# Mutating a minibinder against a helix-turn-helix protein

The target was a helix-turn-helix domain-containing protein from Alphaproteobacteria, possibly just one domain of the full protein.

Target sequence: MPPQKNPTKDAARLKTVKQVAFEDNVSEKTVRRAIDAGLLEVIRTGPRGRLIRIHPDAHMAYRRRRDW

Starting sequence of the 94-residue minibinder: DNAVEEEVIPVKSDKDAEKKVKEVIEKYAKKGYEPKAMDVILVTKDLILIDVAVMKKGEQPKLIVIQHVNGYLFVEVYKVDKKDMEEWVKKVLQ

This is the structural model for those sequences.
């Protein structure tokens, strides 16, 4: 996908599972399955590693693999 | 895992970002939530992510999650189980 010229304050922001699910028009369960399968790279943080953060580049790589 | 509070704070520089982070922590301290630990999770040229544990006696602890990116701080606050937070704080401070 070619680069877009319309950056926003959110362009490089780390995403949550909910945000990825919304952007990809899938359930959070689908996103979590992709994470568990190693298809979507994440950062786990906070107590017990319960908070998931997804770098935009990891999301793009996941989309390319899925859509290819 | 929904945040109980969210805030977006514009910042002018790294120095201003540091000042604004301190102000966020102080806001919670004034409410009785004592800062217990800070963990710097990620530092890149484009993004800084930190987790800050704040605890108040008699209340559920909170984790303040702050991203500095694109001239903004994105602040999210989560309620965390007390036992889980105490373990996390000990790990961070070791």
């Amino acid at each position: 996908m070619p680069p877009q010229k319309n950056p926003t304050k959110d362009a490089a922001r780390l995403k949550t599972v909910k945000q990825v699910a919304f952007e990809d028009n899938v359930s959070e369960k689908t996103v979590r399955r992709a994470i568990d399968a190693g298809l979507l790279e994440v950062i786990r943080t906070g107590p017990r590693g319960r908070l998931i953060r997804i770098h935009p580049d990891a999301h793009m790589a996941y989309r390319r693999r899925r859509d290819w | 895992d929904n945040a109980v509070e969210e805030e977006v704070i514009p910042v002018k520089s790294d120095k201003d970002a540091e000042k604004k982070v301190k102000e966020v922590i102080e806001k919670y301290a004034k409410k009785g939530y004592e800062p217990k630990a800070m963990d710097v999770i990620l530092v890149t040229k484009d993004l800084i992510l930190i987790d800050v544990a704040v605890m108040k006696k008699g209340e559920q602890p909170k984790l303040i999650v702050i991203q500095h990116v694109n001239g903004y701080l994105f602040v999210e606050v989560y309620k965390v189980d007390k036992k889980d937070m105490e373990e996390w704080v000990k790990k961070v401070l070791q």

The site on the target included a stretch from K9 to L14, the strand residues T45, L51 and R53, and a loop carrying G46, P47, R48 and R50. It was rich in arginine, with some hydrophobic surface in between. The binder met it mainly with its sheet and second helix. All structures and binding outcomes here came from a model, and none was measured. Each trial mutated the best binder so far, called the parent sequence, and was compared with it.

1. With D51W and W88Y, the binder was predicted to bind much more weakly. Its D51, on strand 3, had hydrogen-bonded to target T45 and the G46 backbone, while W88, on helix 2, lay against target G46 and P47. The variant could not be placed reliably. A bulky indole is an unlikely substitute for a small hydrogen-bond acceptor, although the tyrosine may also have contributed.

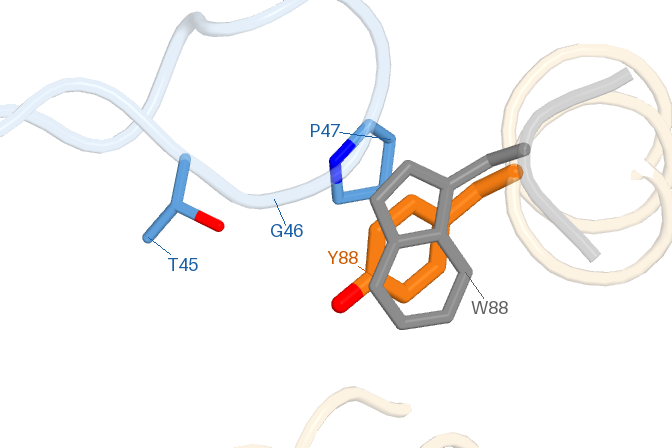
W88Y beside target T45, G46 and P47, with the old side chain gray, the new one orange and the target's residues blue. Dashes in these pictures mark polar contacts in a single prediction; some don't hold up in repeat predictions, and the text doesn't count them.

2. E76D and M85R also gave much weaker predicted binding. Binder E76, on strand 5, had formed salt bridges with target R13 and R53, and M85, on helix 2, only grazed target P47. No dependable complex emerged. The aspartate kept its charge, whereas the arginine added positive charge near an already basic loop, a possible source of repulsion.

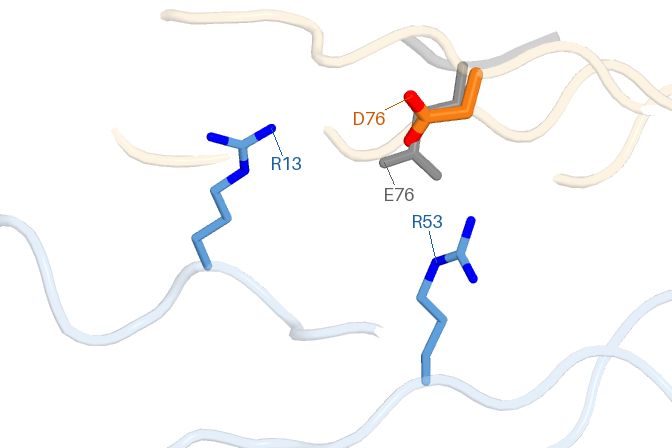
E76D with target R13 and R53.

3. The V69L and D84E variant was predicted to bind more weakly. Binder V69, on strand 4, had rested against target A12 and R13, and D84, on helix 2, paired with target R48. Each mutation lengthened a side chain without changing its character. The docking became uncertain, so no new contacts were available to explain the loss.

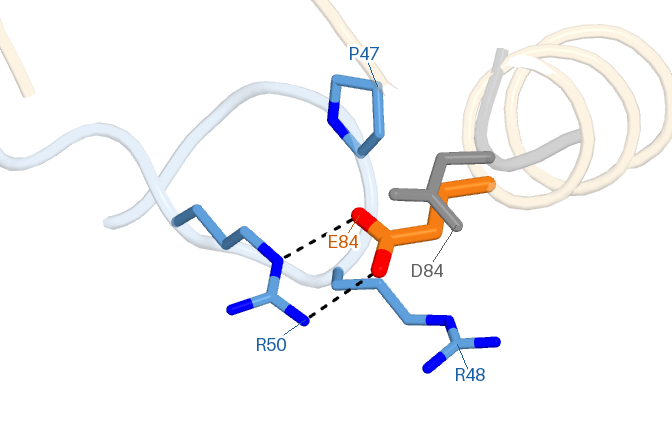
D84E with target P47, R48 and R50.

4. K19E, V54I and Y72G together were predicted to make the binder bind more tightly, and this became the parent sequence. Binder positions 19 (helix 1) and 54 (strand 3) had no persistent contact with the target before or after. Glycine at 72, on strand 5, gave up the tyrosine's contact with target K9, and binder W88 lost touch with target G46. These contacts did not explain the gain, and no single mutation could be credited.

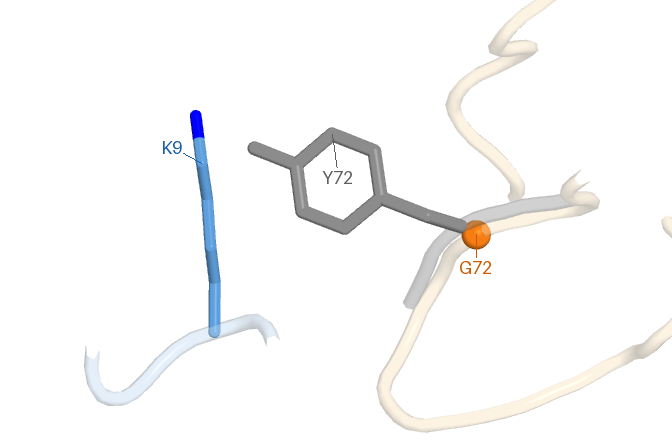
Y72G with target K9.

5. Predicted binding tightened again with D84E and W88F, both on helix 2, and both were carried forward. Binder D84 by now formed salt bridges with target R48 and R50. The longer glutamate kept them and lay against R50 as well as R48. Phenylalanine covered target G46 and P47, where the parent's tryptophan reached only P47. Either change could have improved the fit to this loop, and D84E was evidently tolerable in a different setting from trial 3.

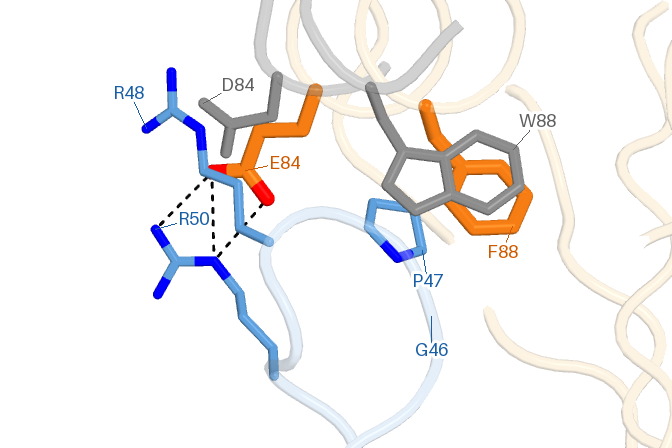
D84E and W88F with target G46, P47, R48 and R50.

6. A binder carrying D1L, D51T and F88L was predicted to bind more weakly. Its first residue was marginal to the interface in either form. Threonine at 51 only brushed target T45, losing the aspartate's hydrogen bonds, and leucine at 88 reached target P47 but not G46. The binder shifted, gaining hydrophobic contacts through its V43 and V65 while losing those of I41 and L63. The new packing apparently did not compensate for the loosened hold on the loop.

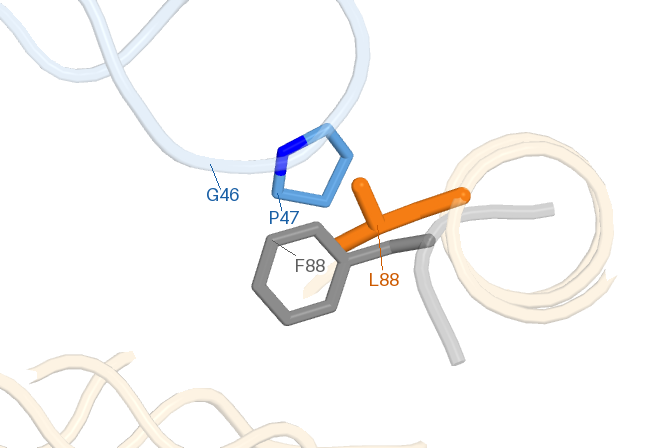
F88L with target G46 and P47.

7. Much weaker binding was predicted for L47W with L49I. Both binder leucines sat on strand 3 and pressed against target L14. The variant had no reliable placement. Although both replacements were hydrophobic, the large indole or the branch near isoleucine's backbone may have spoiled a close fit.

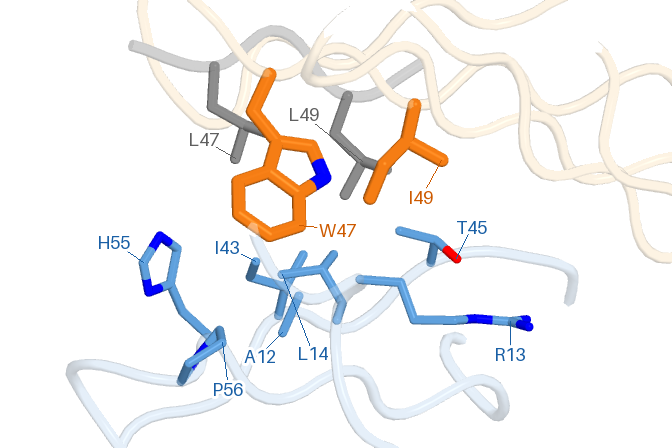
L47W and L49I with target residues including A12, R13, L14, I43 and T45.

8. Y78L and F88L weakened predicted binding. Binder Y78, on strand 5, had both lain against target L51 and hydrogen-bonded to target R53. Leucine preserved the hydrophobic contact but had no hydroxyl for the bond. Position 88 again lost target G46, and binder L63 came away from target P47. The aromatic rings seemed to supply more than hydrophobicity alone.

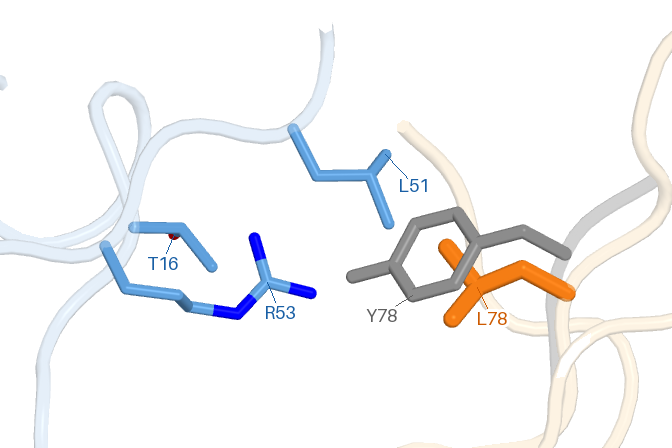
Y78L with target T16, L51 and R53.

9. With L47E and E87K, the binder was predicted to bind far more weakly, and its position on the target was unresolved. The first mutation put a carboxylate where binder L47 had met target L14. The second reversed the charge of a helix 2 residue that had paired with target R48. Both were plausible chemical mismatches.

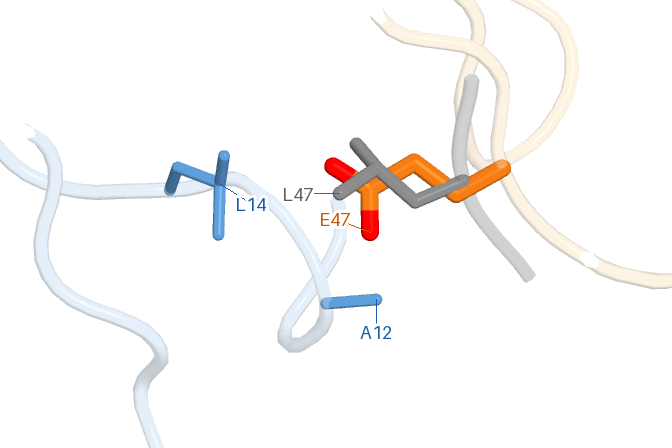
L47E, with the variant laid onto the earlier design's pose, beside target A12 and L14.

10. The D51R and G71H pair was predicted to bind much more weakly. Binder G71, in a loop, had made no lasting target contact. Arginine at 51 replaced the acceptor for target T45 and G46 with a long, positive donor, which probably suited this basic site poorly. With no trustworthy complex, an effect of histidine on the binder's loop could not be excluded.

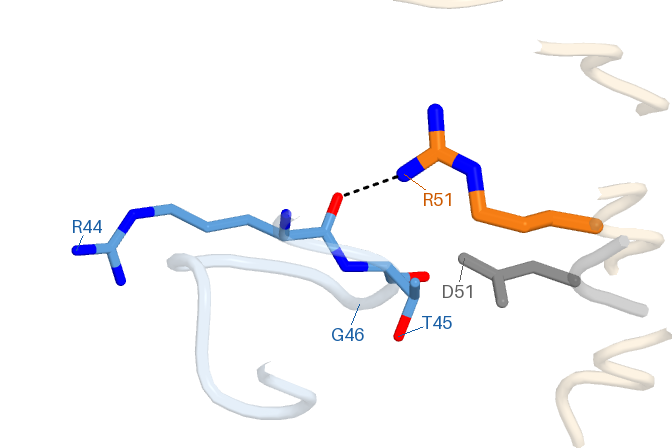
D51R with target R44, T45 and G46.

11. I41L with Q67L produced a large drop in predicted binding. Binder I41, on strand 2, had touched target T45. Q67, on strand 4, had lain against target L14 and hydrogen-bonded to its backbone. The variant's docking was unreliable, but leucine could not have made that bond and may have left a backbone group without a partner.

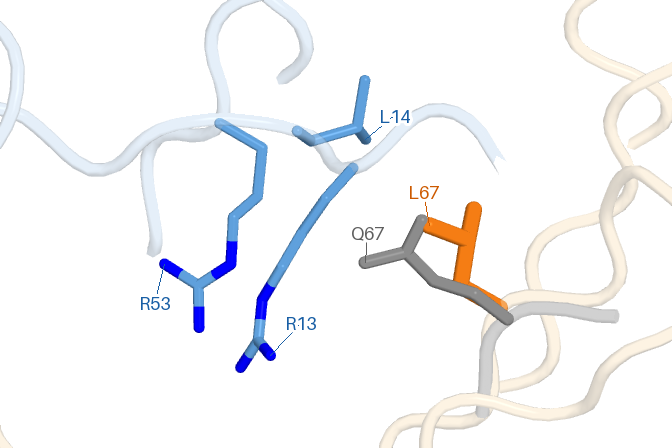
Q67L with target R13, L14 and R53.

12. Combining Q67L with F74Y likewise gave a binder predicted to bind much more weakly, again with no clear docking. Binder F74, on strand 5, had rested against target R13, and tyrosine added a hydroxyl to that ring. The recurrence of Q67L cast suspicion on the loss of the glutamine, though it was never mutated alone.

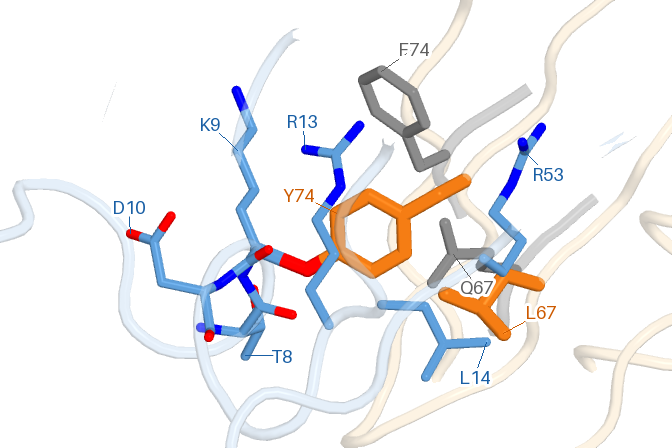
F74Y and Q67L with target residues including K9, D10, R13, L14 and R53.

13. For I41M, F74M and E87R, predicted binding was far weaker. The binder shifted: M41 met target I43 instead of T45, and L63 left target P47, while V43 and L49 picked up contacts with target L14 and T45, respectively. M74 still touched target R13. The clearest liability was binder R87, which put a positive charge beside target R48 where there had been a salt bridge.

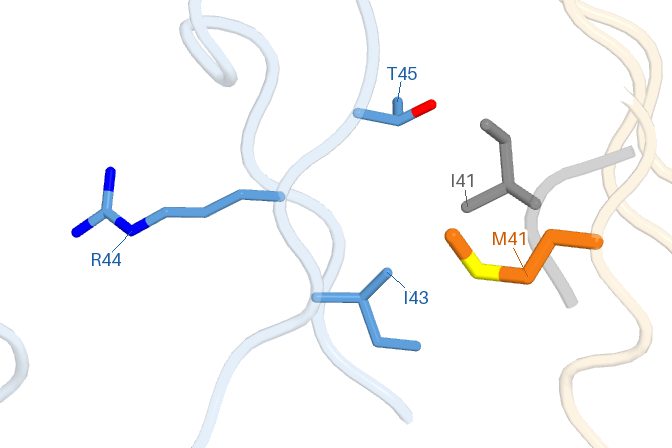
I41M with target I43, R44 and T45.

14. The L47I and E76D variant was predicted to bind more tightly and became the parent sequence. Isoleucine kept the contact with target L14. Binder E76 by this stage paired only with target R53, and aspartate kept that bridge. Elsewhere, binder V43 reached target L14 and Q67 reached target R13, while I41 left target T45. The gain may have come from closer packing around L14. E76D was clearly tolerated here, which made M85R the likelier problem in trial 2, although the parents differed.

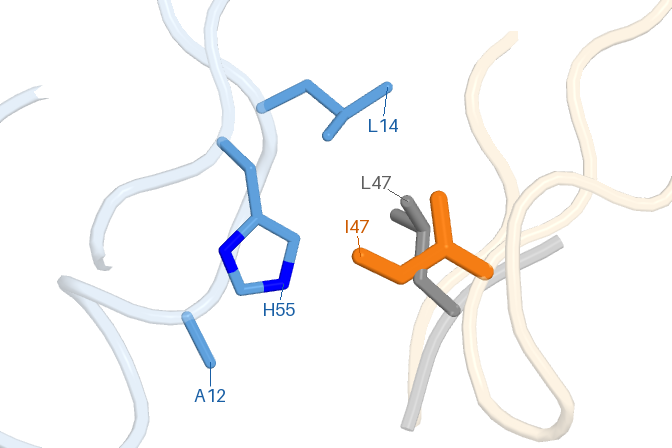
L47I with target A12, L14 and H55.

15. F74Y, E84I and F88V led to weaker predicted binding. Binder Y74 still lay against target R13. I84 touched target P47 and R48 but could not maintain the salt bridges to R48 and R50, and the small V88 reached P47 without G46. The lost charge pairing and reduced cover of the loop were the likely costs.

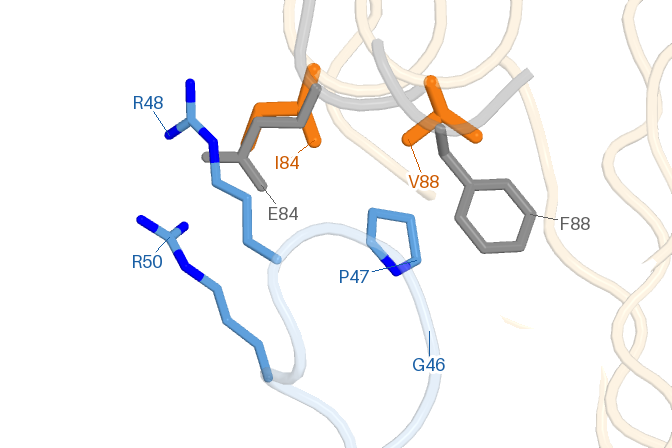
E84I and F88V with target G46, P47, R48 and R50.

16. With I47L and D51L, the binder was predicted to bind more weakly. The restored leucine at 47 still met target L14, though binder Q67 lost target R13. The new leucine at binder position 51 lay against target T45 and the target's own L51, and binder I41 and V65 also gained contacts. The hydrogen bonds to target T45 and G46 were gone, however, and as in trial 6, extra hydrophobic contact did not appear to replace them.

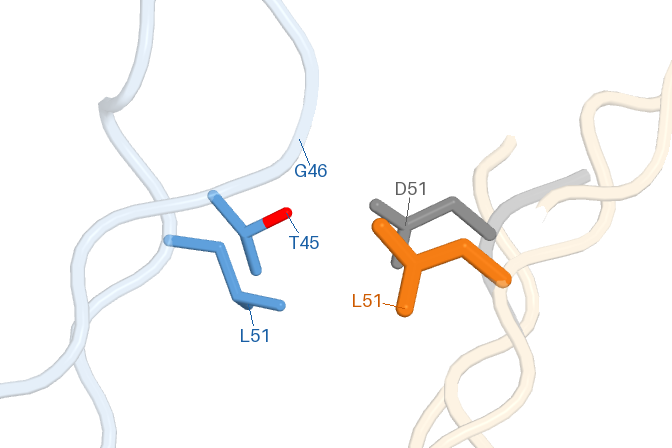
D51L with target T45, G46 and L51.

17. Y78L and F88L, now made in the newer parent sequence, were predicted to weaken binding greatly. As in trial 8, the binder lost its hydrogen bond to target R53, its cover of target G46 and the contact between its L63 and target P47. Binder Q67 also left target R13, while V69 gained target A12. The repeat supported the value of the aromatic pair without separating their contributions.

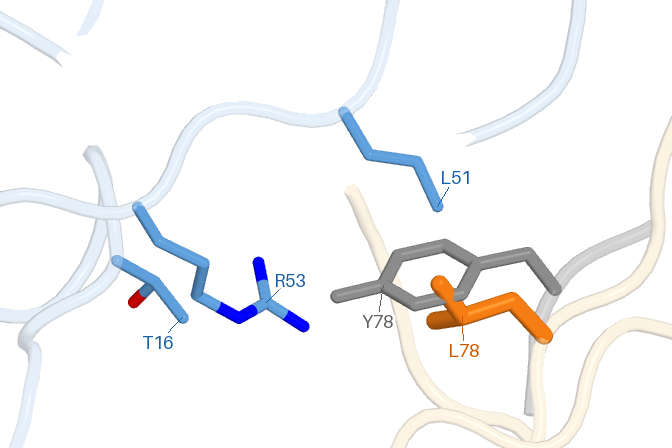
Y78L with target T16, L51 and R53.

18. L63M with E84Y was predicted to bind much more weakly. Binder L63, on strand 4, had lain against target P47, and E84 had paired with target R48 and R50. No reliable complex was obtained. Losing the carboxylate was a plausible cause, consistent with trial 15, but the more flexible methionine may have mattered too.

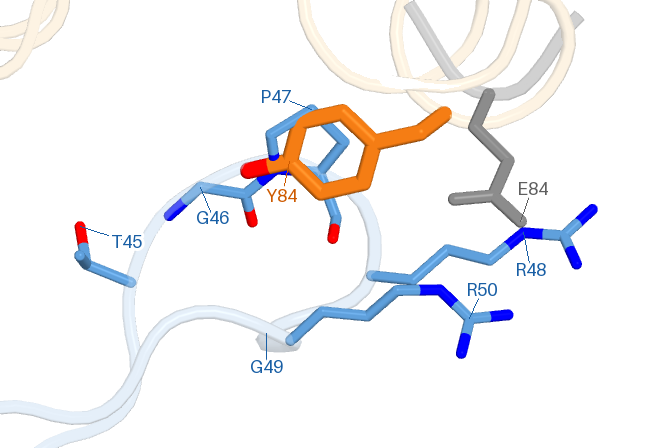
E84Y, with the variant laid onto the earlier design's pose, beside target residues including P47, R48 and R50.

The best design overall came from trial 14 and carried K19E, L47I, V54I, Y72G, E76D, D84E and W88F. It was predicted to bind much more tightly than the starting design, with a confidently modelled interface.

Final sequence: DNAVEEEVIPVKSDKDAEEKVKEVIEKYAKKGYEPKAMDVILVTKDIILIDVAIMKKGEQPKLIVIQHVNGGLFVDVYKVDKKEMEEFVKKVLQ

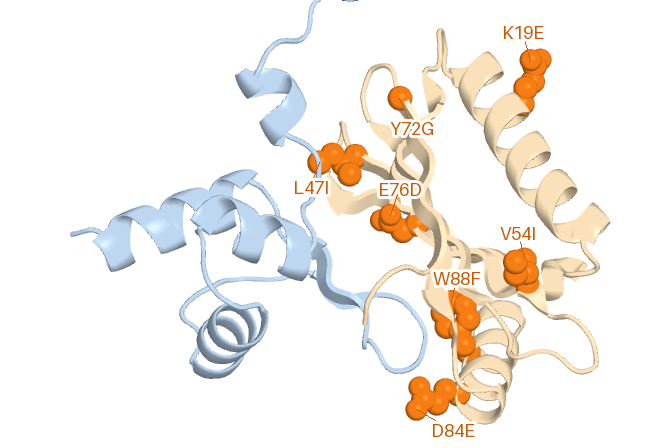
The whole final complex, with the target pale blue, the binder pale orange and the side chains that differ from the start as orange spheres.

Because mutations always came in groups, the preference at any one position remained an inference. The predictions favored acidic binder residues facing the target's arginines: aspartate at 76 for R53, glutamate at 84 for R48 and R50, and glutamate at 87 for R48. They also favored binder D51 for hydrogen bonds to target T45 and the G46 backbone, Q67 for the target L14 backbone, and Y78 for both bonding to target R53 and covering target L51.

Around these polar anchors, the predictions favored modest aliphatic side chains on the binder, with V43, I47 and L49 against target L14, and L63 and V80 against target P47. Binder V69 and F74 covered target R13, and phenylalanine at 88 spanned target G46 and P47. The changes to avoid, on this computed evidence, were positive charge near the target's R48 loop, bulk or charge at binder position 47, small aliphatic replacements at 88, and any trade of the hydrogen bonds or salt bridges for hydrophobic contact alone.